User: What is the target, and where does the binder sit?

Model: The target is a bacterial DsrE family protein. A nanobody is modelled against a mostly helical surface that mixes charged and hydrophobic side chains. Every structure and binding outcome here is computed, not measured.

User: The target sequence is: MTKQVSDSIFIIWSSSDPEVAHNLALMYGHNAMSQNWWKRVRFIIWGPSAKLTAEDIDIQIKIKEMMASGVDVWACRACSENYDVSDELESLGINVLFVGKPVTEMLKSGWRQLTF

The starting nanobody is: EVQLLESGGGEVQPGGSLRLSCAASGFTFSTYAMSWYRQAPGKQREWVSTISSSGLTVYAESVKGRFTISRDNAKNTLYLQMSSLRAEDTAVYYCAALDKKTKKSVLFVEKSYDYWGQGTLVTVKP

A model of the two together, with the target as the first chain:
Amino acid sequence: MTKQVSDSIFIIWSSSDPEVAHNLALMYGHNAMSQNWWKRVRFIIWGPSAKLTAEDIDIQIKIKEMMASGVDVWACRACSENYDVSDELESLGINVLFVGKPVTEMLKSGWRQLTF
Amino acid sequence: EVQLLESGGGEVQPGGSLRLSCAASGFTFSTYAMSWYRQAPGKQREWVSTISSSGLTVYAESVKGRFTISRDNAKNTLYLQMSSLRAEDTAVYYCAALDKKTKKSVLFVEKSYDYWGQGTLVTVKP
């Protein structure tokens, strides 16, 4: 039987370190889409990264560039409400939702995954 | 005293070009993100473009490819080069400054901005 290889990746970005954001998470997320490494790229802001996003203008610009390249950007609602930044993230065009069940579904359906 | 003074507005035919300037004083211009907003008659003020303190730029979809934002930190001046102007670009254009250190700051949200200019009118004739 031929093993199915996924064309979809989801990226969890949790770190509050701006160096991780700029040099790892946002860099890979944008390049993965813009260089056609994957057919589908989903980028999930999950953790203290939600607070960093609402405070850092350069990160906001890079997220808009990533979205423009076709990356689907989500943020965890529980985390966003805990940091009181849900409205700010939604105003950036980020889909703010409870991510536990969708992440479970992506894992069970064979999406590849990176965490930063 | 902080001041943001826009200039360069005027009347132009469709397809024409204008260059707006925003002269800044009273704050450390180079450390602020700078934006253009516009307000058409009878409408809400809307975001047009932002240039960050590091020089990253982003544009509203309606102006992408026609407008170019730039800054000259030595002259404390923000610019908006507008080309291929359309009737729907008619508005008062405002420059606004946002401190990169401001907590819970979103570049699309007017309340995030610390300083605003008085505006310059751009009229694109029918």

Numbering runs sequentially along each chain, without an antibody scheme. Substitutions are in the binder, each made on the parent, the best design so far.

In CDR2, S52 hydrogen-bonds to target D58, and L56 rests against target D58, I61 and K62. What do S52N and L56T do?

Model: Predicted binding is much weaker. N52 keeps the bond and touches target I61, but T56 reaches only I61, and binder S54 loses its bond to target D58. New contacts from binder K100 apparently cannot compensate.

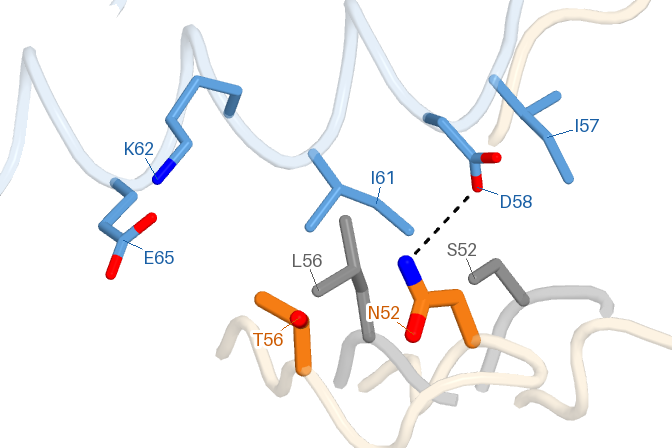
S52N and L56T near target D58, I61 and K62, with old side chains gray, new ones orange and target residues blue. Dashes in these pictures mark polar contacts in a single prediction; the discussion ignores those that don't recur across predictions.

User: S54 bonds to target D58, and F108 in CDR3 lies against target K64 and L92. What about S54R with F108G?

Model: Computed binding goes down. R54 forms a salt bridge with target D58, but G108 makes no lasting contact. Losing the ring's hydrophobic packing may outweigh the charge pair.

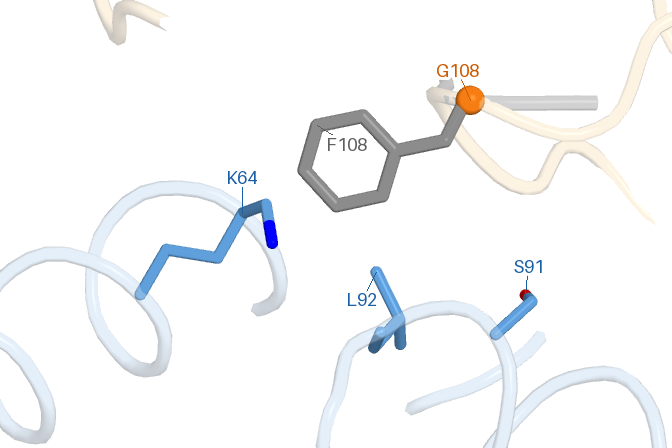
F108G beside target K64, S91 and L92.

User: V106 in CDR3 touches target E88 and L92. How does V106S fare?

Model: It is predicted to boost binding and becomes the parent. Serine still touches target E88 and hydrogen-bonds to S91, so a small hydroxyl seems to suit this partly polar spot.

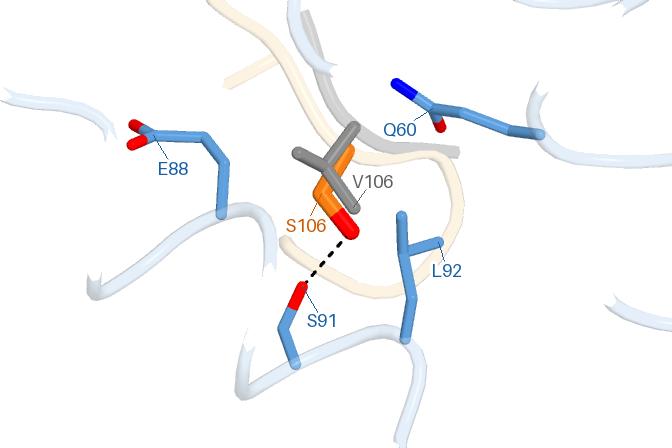
V106S beside target E88, S91 and L92.

User: What if that serine changes through S106K, along with K101G, where the CDR3 lysine only grazes target E55?

Model: Predicted binding is essentially unchanged, and the parent stays. G101 remains peripheral. K106 lies along target D87, E88 and S91, perhaps making up for the lost hydrogen bond.

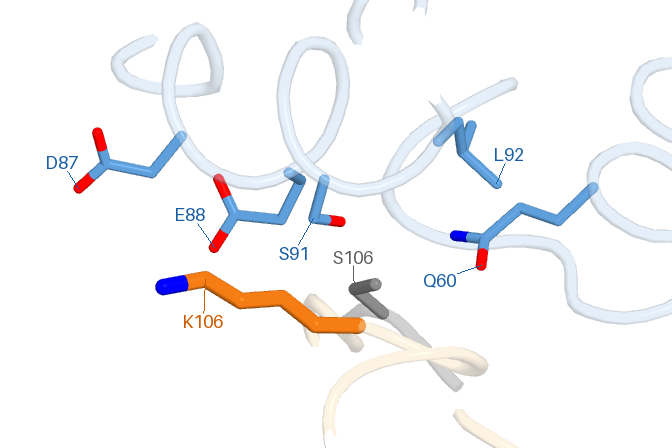
S106K beside target D87, E88 and S91.

User: And T57A, S106R and F108I? T57 in CDR2 skims target I61 and E65, while the other two cover target E88, S91, K64 and L92.

Model: They are predicted to destabilize the complex greatly. A57 and R106 hardly reach the target, I108 has no stable contact, and binder K104 loses packing against target V85 and E88. CDR3 probably loosens, though no single substitution can be blamed.

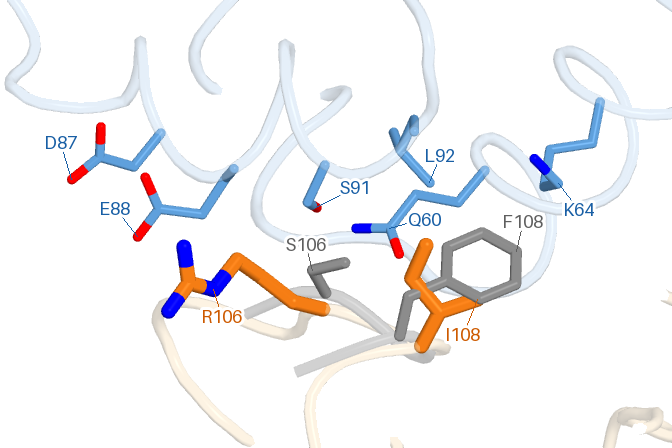
S106R and F108I near target K64, E88, S91 and L92.

User: The backbone of S105 in CDR3 bonds to target A54 and Q60, and F108 still meets target K64 and L92. What about S105R with F108M?

Model: Computed binding goes up, and both carry forward. R105 keeps the backbone bonds, adds a bond to target E55's backbone and leans on I57. M108 touches target K64, S91 and L92, while the binder's own framework K64 pairs with target E65. Arginine's reach or methionine's flexibility could be responsible.

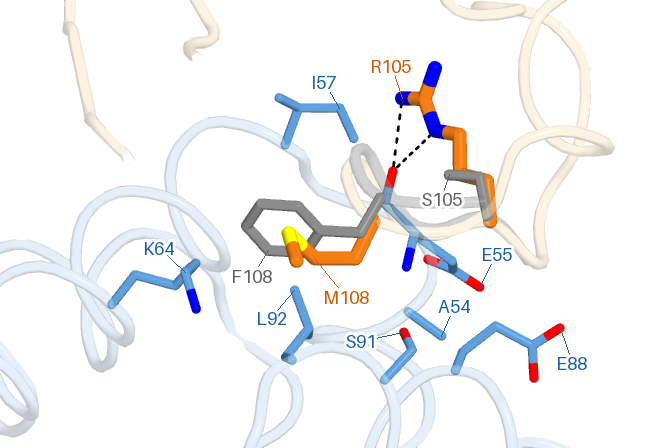
S105R and F108M near target E55, I57, K64 and L92.

User: T50 and T57 in CDR2 graze target I61, and L98 in CDR3 contacts target I57. What follows from T50A, T57L and L98T?

Model: Predicted binding falls sharply. The variant cannot be placed reliably on the target, so there are no contacts to explain why.

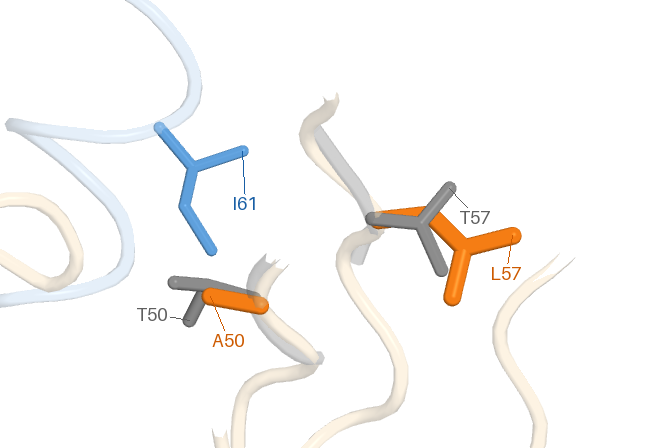
T50A and T57L near target I61, with the variant laid onto the parent's pose.

User: R105 engages target A54, E55, I57 and Q60, while L107 touches target Q60 and bonds to it through its backbone. What about R105S with L107I?

Model: Computed binding holds about level, so the parent remains. S105 keeps only the backbone bonds, while I107 keeps its own and gains target I57. Loss and gain may cancel.

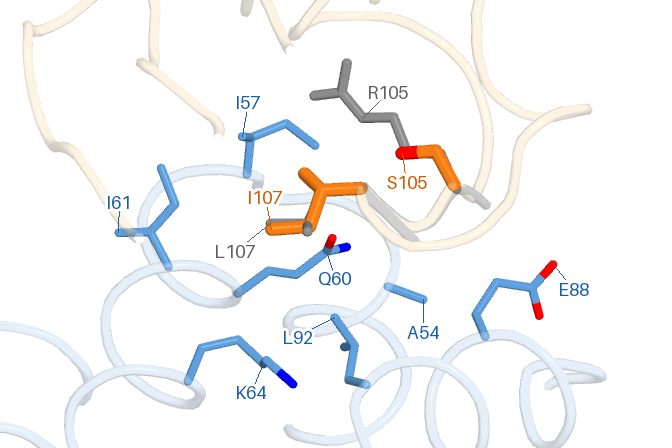
R105S and L107I near target A54, I57 and Q60.

User: S52 bonds to target D58, L56 covers target D58, I61 and K62, and M108 meets target K64, S91 and L92. How do S52G, L56F and M108G fare?

Model: They are predicted to diminish binding greatly. G52 loses the bond, F56 misses target I61, and G108 has no dependable contact. Stripping side chains from both loops probably costs more than the contacts gained elsewhere repay.

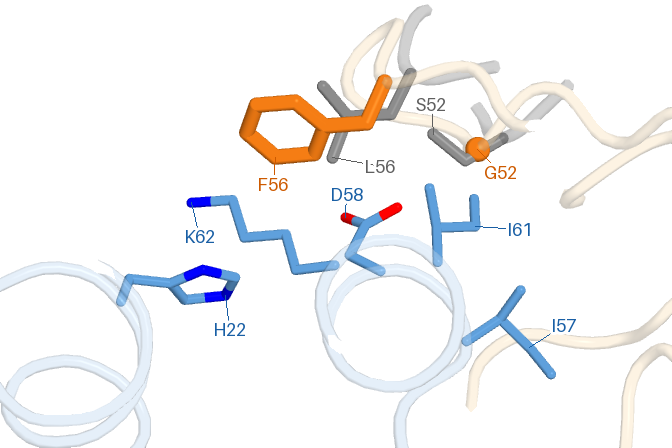
S52G and L56F near target D58, I61 and K62.

User: What about S54V, V58Q and M108S? S54 bonds to target D58, V58 in CDR2 touches target I61 and E65, and M108 sits as before.

Model: Predicted binding is far weaker, and no trustworthy arrangement emerges. Removing a hydroxyl and making two hydrophobic contacts polar could plausibly hurt, but that is inference from chemistry alone.

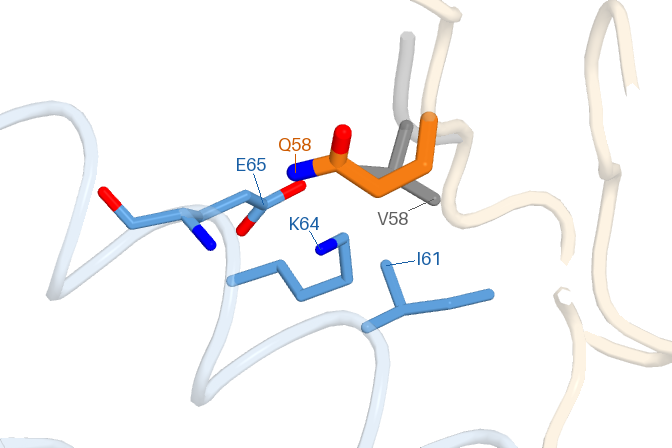
V58Q near target I61, K64 and E65.

User: In CDR3, K103 touches target E55, L107 holds target Q60, and V109 brushes target S91. What do K103S, L107I and V109S do?

Model: They are predicted to stabilize the complex, making this variant the parent. S103 and S109 touch much as their predecessors do. I107 keeps the backbone bond and adds target I57, and binder V58 gains target K64 as binder W47 loses it. Better hydrophobic packing may help, but no substitution is isolated.

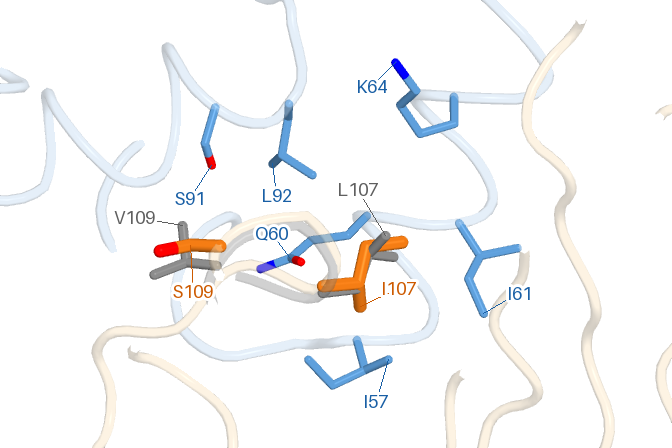
L107I and V109S near target I57, Q60 and S91.

User: K104 in CDR3 forms a salt bridge with target D84, bonds to its backbone and lies along V85 and E88. L56 still covers target D58, I61 and K62. What about L56F with K104F?

Model: Computed binding drops steeply, and the nanobody docks differently. F104 sits among target I57, Q60, I61, K64 and L92, while F56 misses I61. A ring cannot replace the charge pair and probably favors the more hydrophobic patch.

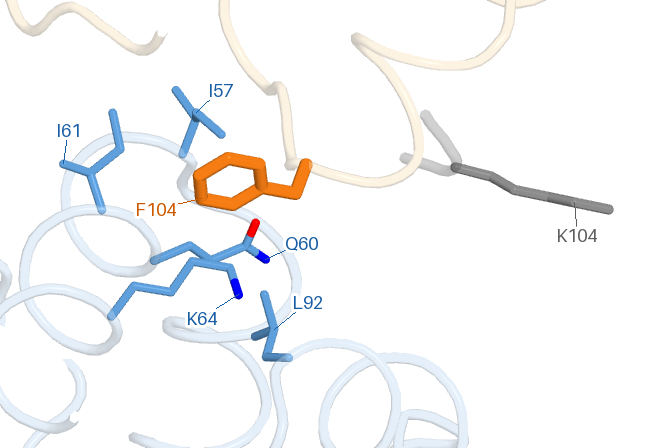
K104F near target I57, Q60, I61, K64 and L92, with the parent laid onto the new pose.

User: R105's side chain reaches target E55 and I57, and S106 meets target E88 and S91. And R105I with S106G?

Model: Predicted binding is weaker. I105 keeps its backbone bonds and touches target E55 and I57, but G106 makes only glancing contact. Both side-chain hydrogen bonds vanish, which may explain the decline.

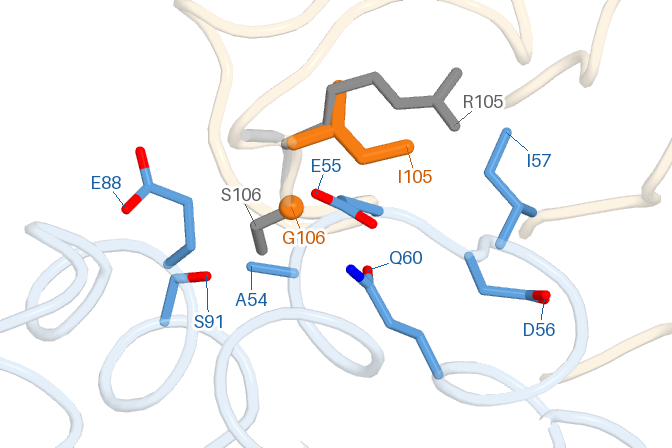
R105I and S106G near target E55, I57, E88 and S91.

User: I107 rests on target I57, and its backbone bonds to target Q60. What does I107P do?

Model: It is predicted to destabilize the complex severely. P107 scarcely reaches either residue. Proline lacks a backbone NH and constrains the loop, which likely costs both the bond and the packing.

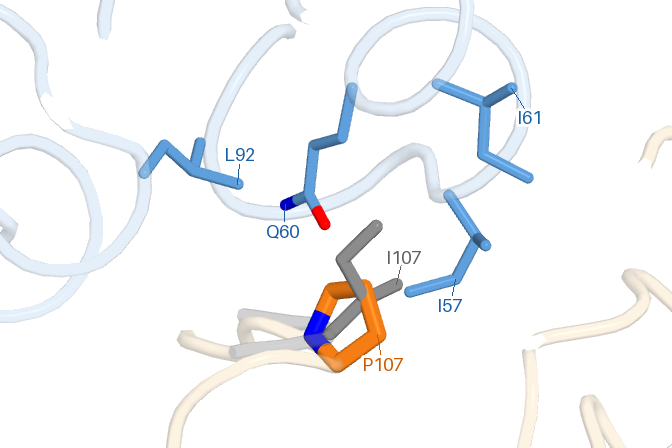
I107P beside target I57 and Q60.

User: M108 now touches target K64 and L92. What about M108Y?

Model: Computed binding goes far down. Y108 touches both, plus target S91, but binder V58 loses target K64 and E65, and the framework salt bridge breaks. The rigid ring may shift the neighboring interface.

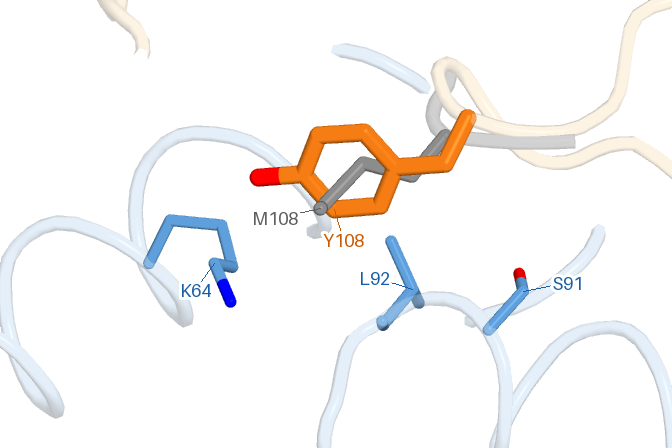
M108Y beside target K64, S91 and L92.

User: S106 touches target E88 and bonds to S91. How does S106N fare?

Model: Predicted binding is much weaker. Yet N106 bonds to target S91 and the E88 backbone and touches L92, although binder S103 loses target E55. These contacts do not explain so large a loss.

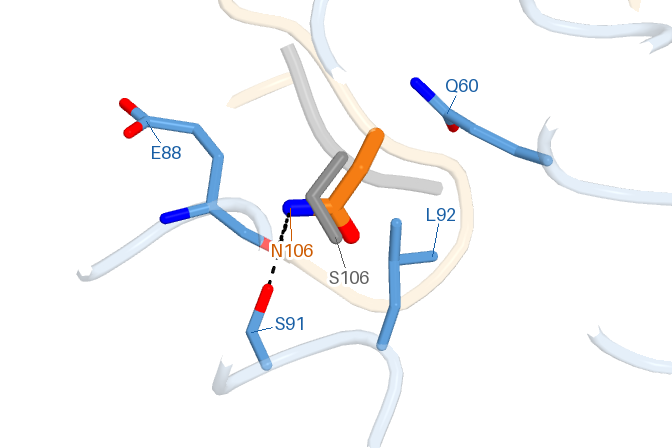
S106N beside target E88, S91 and L92.

User: A33 in CDR1 grazes target I57, and S103 touches target E55. What about A33M with S103K?

Model: The pair is predicted to diminish binding sharply. M33 settles against target I57, but K103 only skims target A54 and E55, and binder V58 loses target E65. Added bulk at either position may disturb the fit.

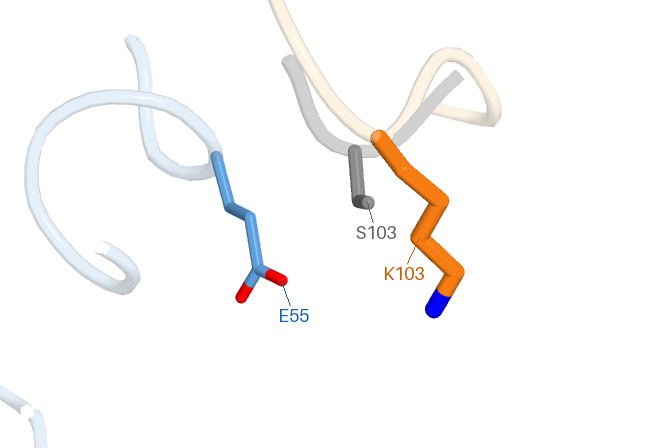
S103K beside target E55.

User: Which design comes out best?

Model: The one carrying K103S, S105R, V106S, L107I, F108M and V109S, all in CDR3. Its predicted binding is far stronger than the start's, and its interface is modelled confidently.

Its sequence is: EVQLLESGGGEVQPGGSLRLSCAASGFTFSTYAMSWYRQAPGKQREWVSTISSSGLTVYAESVKGRFTISRDNAKNTLYLQMSSLRAEDTAVYYCAALDKKTSKRSIMSEKSYDYWGQGTLVTVKP

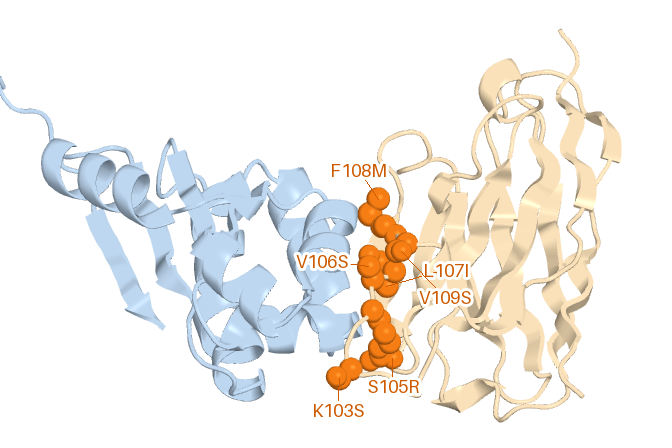
The final complex, with the target pale blue, the binder pale orange and side chains that differ from the start as orange spheres.

User: What does this target want from a binder?

Model: The predictions favor a CDR3 whose backbone bonds to target A54 and Q60, with binder K104 paired to target D84. They favor serine at binder 106 facing target S91, though lysine appears tolerated. Binder L98, I107 and the long R105 cover target I57, and flexible, hydrophobic M108 meets target K64 and L92.

In CDR2, they favor the hydroxyls of S52 and S54 at target D58, and aliphatic L56 and V58 around target I61. Many of these preferences rest on combined substitutions. The clearest things to avoid in the binder, each tried alone, are asparagine at 106, proline at 107 and tyrosine at 108. Variants with phenylalanine at 56 or 104, or a tiny residue at 108, also have weaker predicted binding.